# Tuning a nanobody against a DUF2251 domain-containing protein

The binder covered a surface made mostly of strands on its target, a DUF2251 domain-containing protein from Dyadobacter. Aromatic and aliphatic side chains lay across this patch, with acidic residues around them and loops at the edges.

Target sequence: MKLDITHNYKIGHDTFIHSFSPTQNFGVAFEDDMTTGVFYAINKSEQPEVLDGLHIYNVADIIEKTLPTELQIGWSDDGWSAFLIINKHYHAIFDFGLRAGYCRNGIPENTGEWTLVNERQLTEEVMAKYLAPDEQRS

Starting nanobody (VHH): QVQLAESGGGLVQPGGSLRLSCSASGGFDSIKMQGWYRQAPGKQRELVASIVKTIPSNTNYADSVKGRFTISRDNVEKRVYLEMNNLKPEDTAVYYCNAWSSRTFYWGQGTQVTVSS

Residues are numbered sequentially along each chain, not by an antibody scheme. All structures and changes in binding were computed, not measured.

At the start, the binder's CDR2 ran along target residues Asp14 to His18, CDR1 reached Asp14, Phe16 and Glu31, and CDR3 and the framework covered much of the stretch from Tyr40 to Val50. Each mutant was built on, and compared with, the best design so far, called the baseline.

## Pro56Asp and Trp100Met

Pro56Asp and Trp100Met together improved predicted affinity. In CDR3, tryptophan had rested against the target's Phe16, Tyr40, Ile42 and Val50, whereas methionine kept only Phe16 and Val50. Position 56 made no lasting contact either way. Elsewhere, binder Arg45 gained hydrogen bonds to target Gln47 and the Glu46 backbone. A slimmer, flexible side chain may have let the binder settle better, but neither mutation could be credited alone. Both entered the baseline.

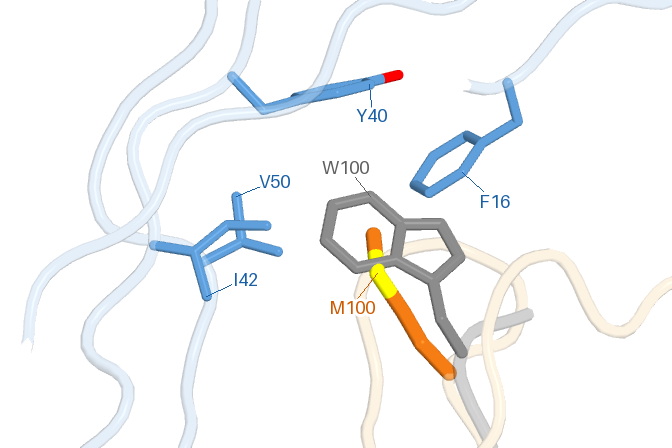
Trp100Met, with the old side chain in gray, the new one in orange, and target Phe16, Tyr40, Ile42 and Val50 in blue. In every panel, a dashed line is a polar contact in that particular model; the text counts only contacts that most of the models share.

## Ser50Arg

The effect of Ser50Arg on predicted binding was strongly detrimental. This CDR2 serine had only grazed the target's His18, and with arginine no reliable binding pose emerged. There was probably too little room for a long, charged side chain.

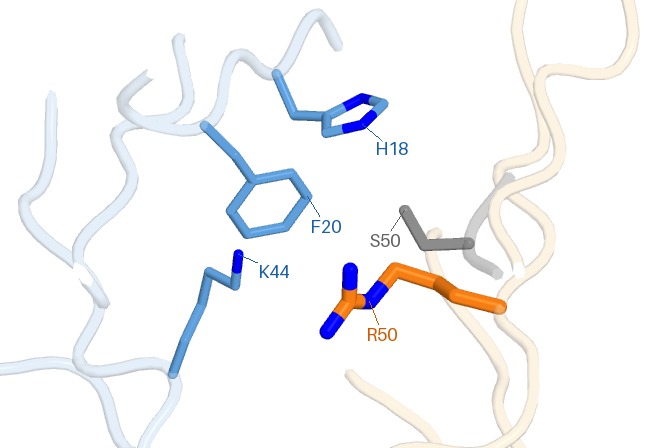
Ser50Arg with target His18, Phe20 and Lys44.

## Phe105Pro

With Phe105Pro, the complex was expected to be less stable. The CDR3 phenylalanine had lain against target Ile42, Pro48 and Glu49, while proline merely brushed Gln47 and Pro48. The binder's framework gained contacts, but its Met100 and Arg103 lost their hold on target Phe16 and Tyr40, suggesting that the ring had helped position CDR3.

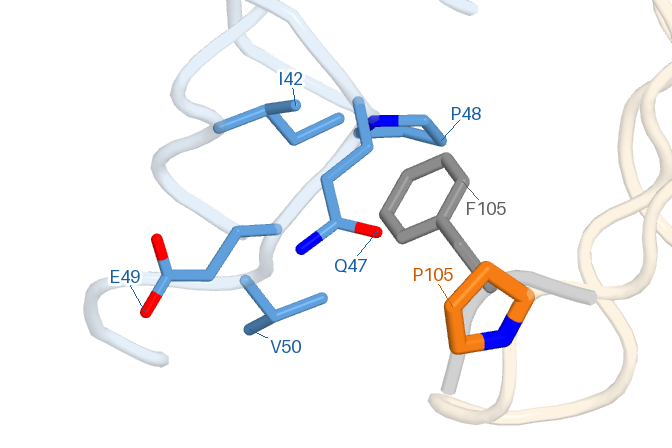
Phe105Pro with target Ile42, Gln47, Pro48, Glu49 and Val50.

## Phe105Leu

The model indicated that Phe105Leu greatly weakened the interface. No dependable pose remained to show what replaced the ring's contacts with target Ile42, Pro48 and Glu49. Leucine is also hydrophobic, so the flat aromatic shape seemed to matter.

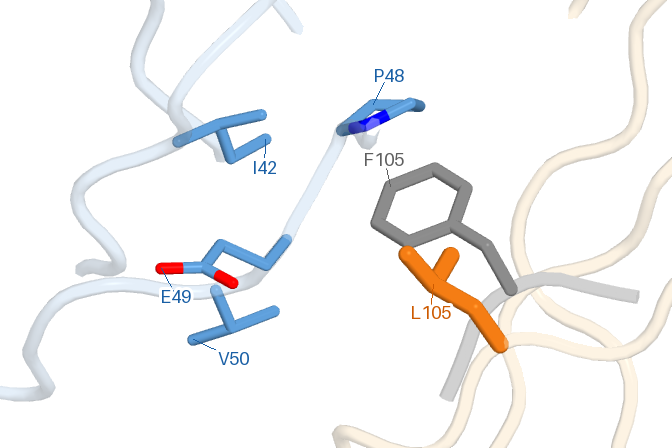
Phe105Leu with target Ile42, Pro48, Glu49 and Val50.

## Ser50Pro

Ser50Pro sharply worsened predicted affinity. The faint contact with target His18 disappeared, as did the salt bridge from binder Lys53 to target Asp14. Proline lacks a backbone amide hydrogen and may have distorted the start of CDR2.

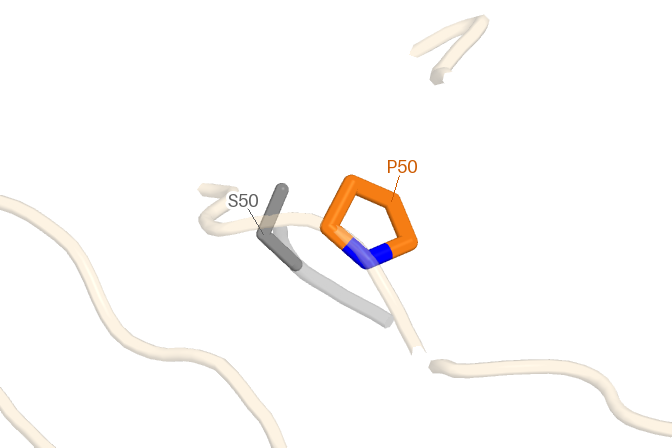
Ser50Pro, with the old binder laid onto the new pose and no target residue near enough to draw.

## Lys53Leu

Lys53Leu had a strongly detrimental effect on computed binding. Lysine had formed a salt bridge with target Asp14, while leucine found no stable partner. Binder Asn58 also lost its hydrogen bond to the target's His18 backbone. A bulky nonpolar group beside this acidic spot may have unsettled CDR2.

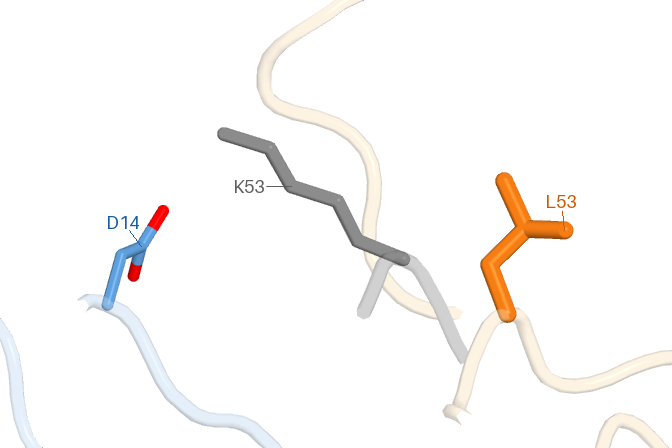
Lys53Leu with target Asp14.

## Asn58Ser

Once the binder acquired Asn58Ser, the modelled complex was far less stable. Asparagine had packed against target Ile17 and hydrogen-bonded to the His18 backbone. Serine, perhaps too short to support this arrangement, gave no convincing pose.

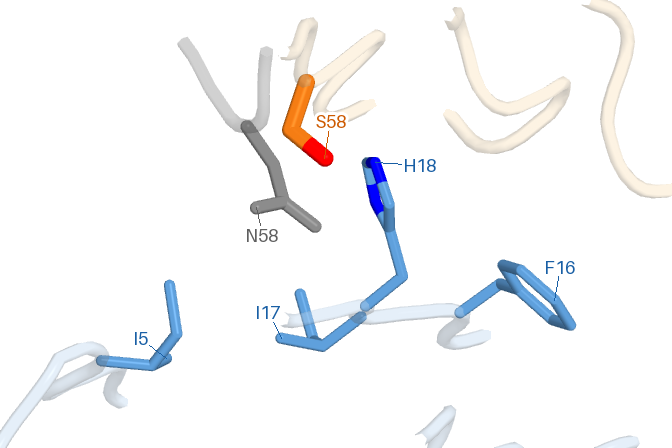
Asn58Ser with target Ile5, Phe16, Ile17 and His18.

## Thr54Leu and Asn58Ser

According to the model, Thr54Leu with Asn58Ser severely weakened the interface. Threonine had touched target Asp14 and Thr15 and hydrogen-bonded to the Phe16 backbone, so both mutations altered links to the same strand. The binder could not be placed reliably. Asn58Ser had done as much alone, leaving the leucine's effect unknown.

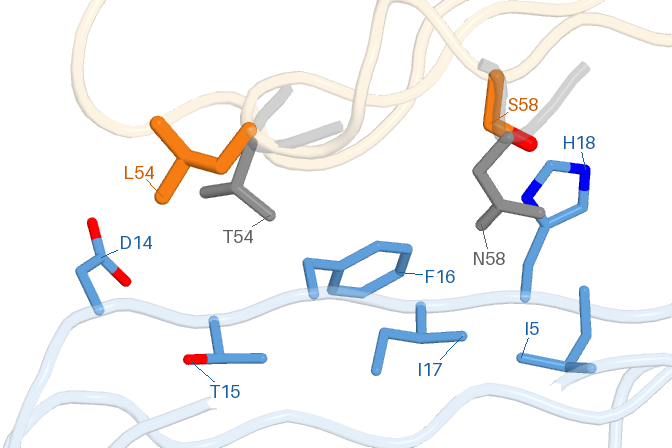
Thr54Leu and Asn58Ser with target Ile5 and Asp14 through His18.

## Val52Arg and Thr54Ile

Predicted affinity fell steeply with Val52Arg and Thr54Ile, and no trustworthy pose was found. Valine had sat against target Phe16 and His18, where arginine may have been too large. Isoleucine removed a hydroxyl near the target's backbone. Either could have been responsible.

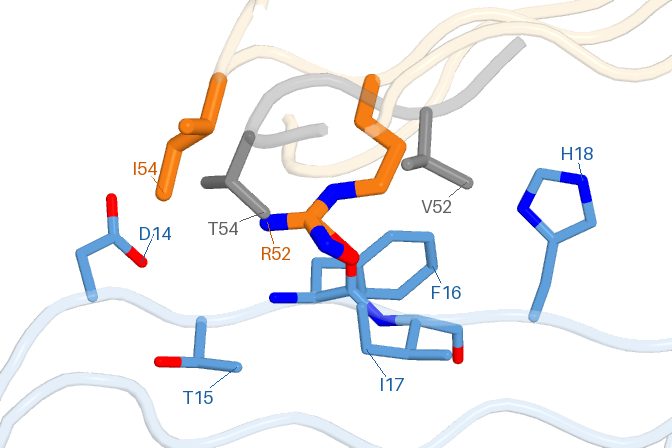
Val52Arg and Thr54Ile with target Asp14 through His18.

## Lys53Tyr and Asn58Lys

The combined effect of Lys53Tyr and Asn58Lys on predicted binding was highly unfavorable. The original residues had bonded to target Asp14 and the His18 backbone, respectively. Added bulk at both sites may have disturbed CDR2, but without a clear pose the cause stayed uncertain.

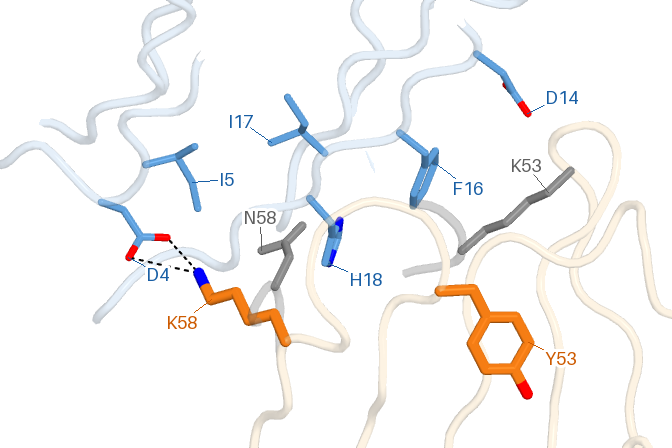
Lys53Tyr and Asn58Lys with target Asp4, Ile5, Asp14 and Phe16 through His18.

## Lys53Ser

Given Lys53Ser, the complex was predicted to be more stable. Serine gave up the salt bridge to target Asp14 and made no persistent contact itself. However, binder Val52 gained packing against target Ile17, and binder Asn58 added a hydrogen bond to His18, while a few contacts outside CDR2 lapsed. The bridge was therefore dispensable, and a small polar residue perhaps seated CDR2 better than leucine had. This mutant became the baseline.

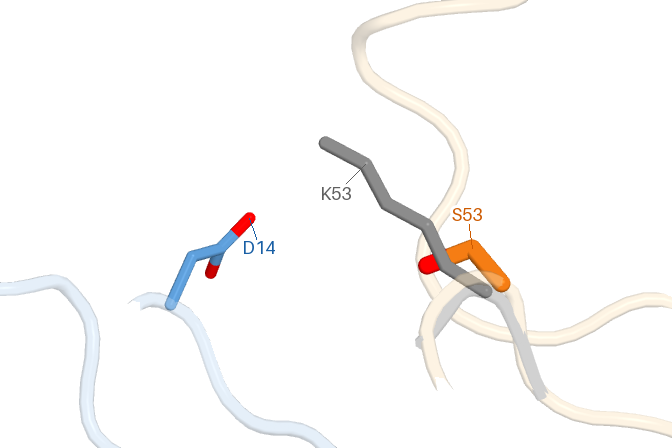
Lys53Ser with target Asp14.

## Ser50Val and Asn98Tyr

Modelling showed Ser50Val with Asn98Tyr weakening the interface greatly. In this baseline, serine hydrogen-bonded to target His18, whereas valine, lacking a hydroxyl, leaned on Phe20. Tyrosine lost asparagine's light touch on target Pro48, and the salt bridge from binder Lys32 to target Glu31 also broke. The two mutations' shares could not be separated.

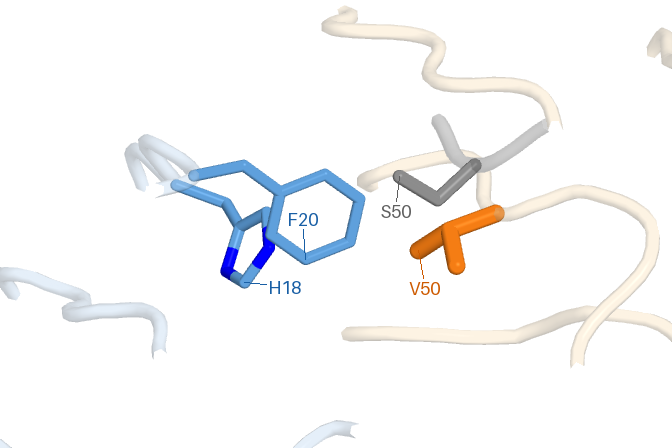
Ser50Val with target His18 and Phe20.

## Val52Ile

Val52Ile left predicted affinity much worse. Valine had nestled against target Phe16, Ile17 and His18, and isoleucine yielded no credible pose. That one extra carbon did so much suggested a very tight fit.

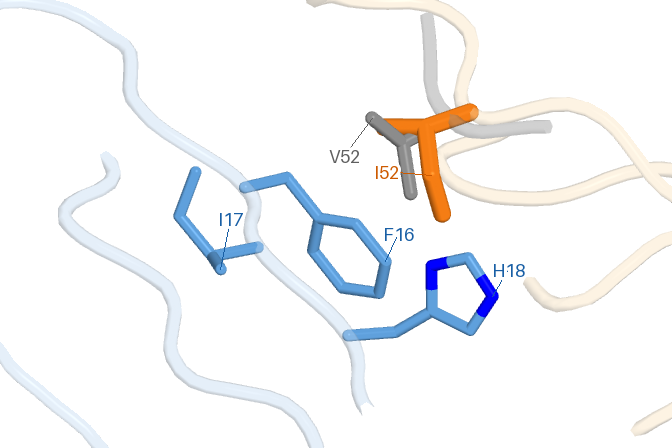
Val52Ile with target Phe16, Ile17 and His18.

## Lys32Arg

The effect of Lys32Arg on computed binding was favorable. In CDR1, arginine preserved lysine's salt bridges to target Asp14 and Glu31 and its contact with Phe16, and added packing against Glu31. Binder Met33 lost contact with Phe16. The broad, flat guanidinium group plausibly suited two carboxylates beside an aromatic ring. The mutation joined the baseline.

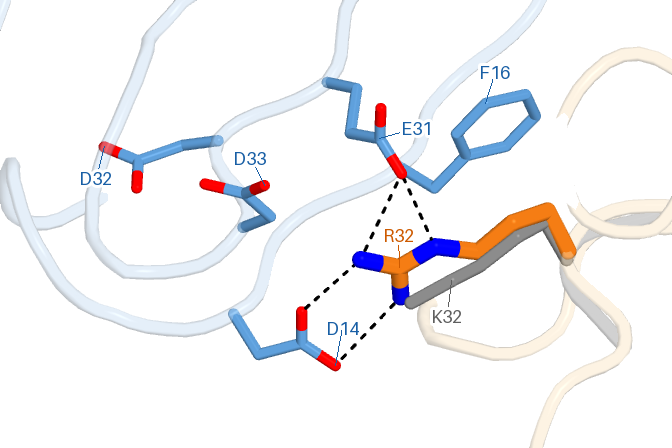
Binder Lys32Arg with target Asp14, Phe16, Glu31, Asp32 and Asp33.

## Met33Ile and Val52Gly

Carrying Met33Ile and Val52Gly, the binder was expected to form a less stable complex. Isoleucine added target Phe16 to methionine's contact with His18, but glycine scarcely reached His18 and gave up valine's contacts with Phe16 and Ile17. Binder Ile55 and Asn58 also left target Ile17. A gap at position 52 was a plausible cause, though neither mutation was tested alone.

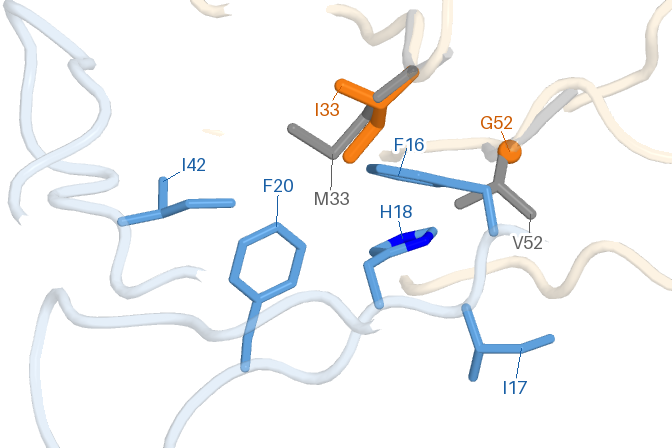
Met33Ile and Val52Gly with target Phe16, Ile17, His18, Phe20 and Ile42.

## Ser101Ala

The model suggested that Ser101Ala left the interface essentially intact. Neither residue at this CDR3 position engaged the target consistently, so the hydroxyl apparently contributed little. The baseline kept serine.

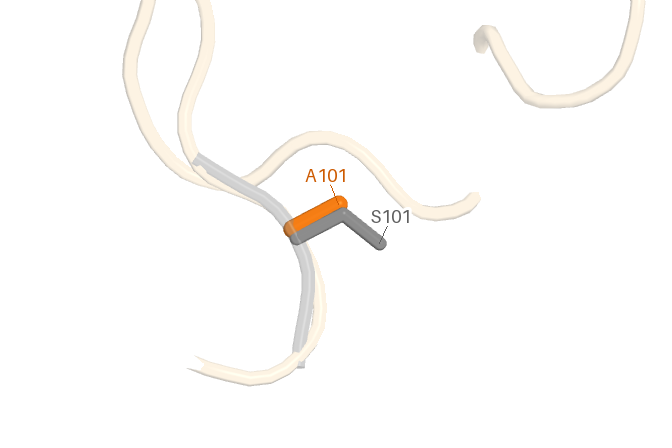
Ser101Ala, with no target residue close enough to show.

## Asn58Arg

Asn58Arg lowered predicted affinity. Arginine retained the hydrogen bond to the target's His18 backbone, formed a salt bridge with Asp4 and touched Ile5. It gave up the Ile17 contact and the second bond to His18, and binder Ser50 lost its own bond to His18. The new charge pair apparently did not repay the looser fit along the strand.

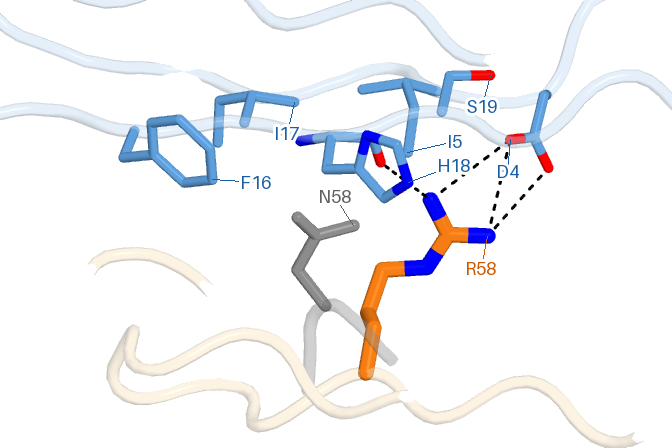
Asn58Arg with target Asp4, Ile5 and Phe16 through Ser19.

## Phe105Leu with Ser53 and Arg32

In this baseline, the effect of Phe105Leu on predicted binding was strongly detrimental. Phenylalanine had covered target Pro48 and Glu49, while leucine reached only Pro48. That one lost contact hardly explained so large a drop, but the result again pointed to the aromatic ring.

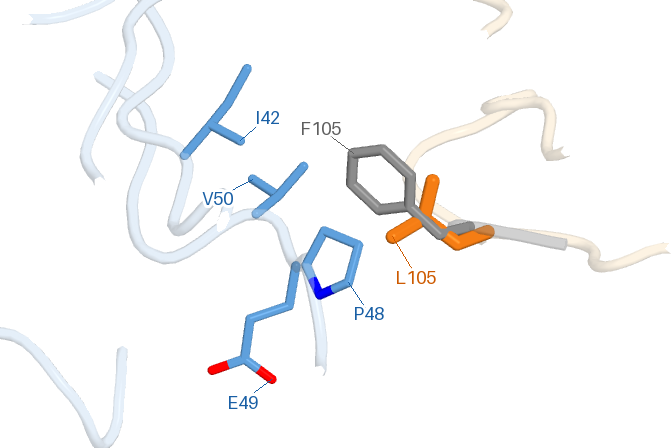
Phe105Leu with target Ile42, Pro48, Glu49 and Val50.

## The resulting design

The best design carried Lys32Arg, Lys53Ser, Pro56Asp and Trp100Met. It was predicted to bind far better than the starting nanobody, with a confidently modelled interface.

Final sequence: QVQLAESGGGLVQPGGSLRLSCSASGGFDSIRMQGWYRQAPGKQRELVASIVSTIDSNTNYADSVKGRFTISRDNVEKRVYLEMNNLKPEDTAVYYCNAMSSRTFYWGQGTQVTVSS

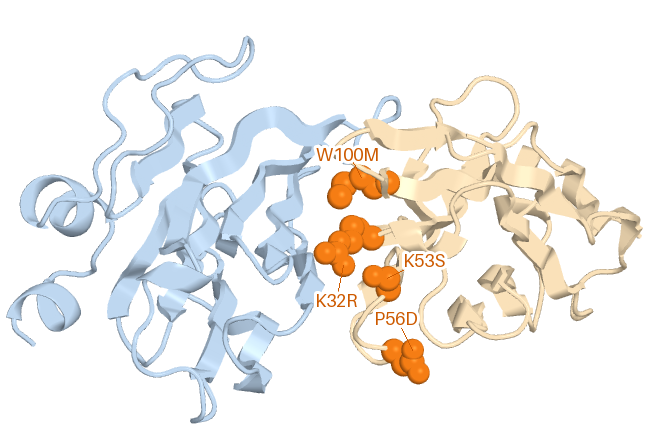
The final complex, with the target in pale blue, the binder in pale orange and the mutated side chains as orange spheres.

## What this target wants from a binder

The predictions favored a closely fitted CDR2 along target residues Asp14 to His18. This meant a small hydrogen-bonding serine at binder position 50, valine at 52 for compact nonpolar packing, and asparagine at 58 against Ile17 and His18. Binder Thr54 bonded to the target's Phe16 backbone, although it was never changed alone. At position 53, a small polar residue was preferred even to a salt-bridging lysine.

Beyond CDR2, the predictions favored arginine at binder position 32, pairing with target Asp14 and Glu31, and phenylalanine at 105, covering target Pro48 and Glu49. Methionine at 100, against target Phe16, was favored only as tested, together with Asp56. Binder framework residues Tyr37, Gln44, Arg45, Leu47, Asn60 and Trp107, all left unmutated, covered target Phe20, Glu46 and Pro48.

The changes to avoid, by the same predictions, were arginine or proline at binder position 50, extra bulk at 52, leucine at 53, shorter or longer replacements for Asn58, and loss of the aromatic ring at 105.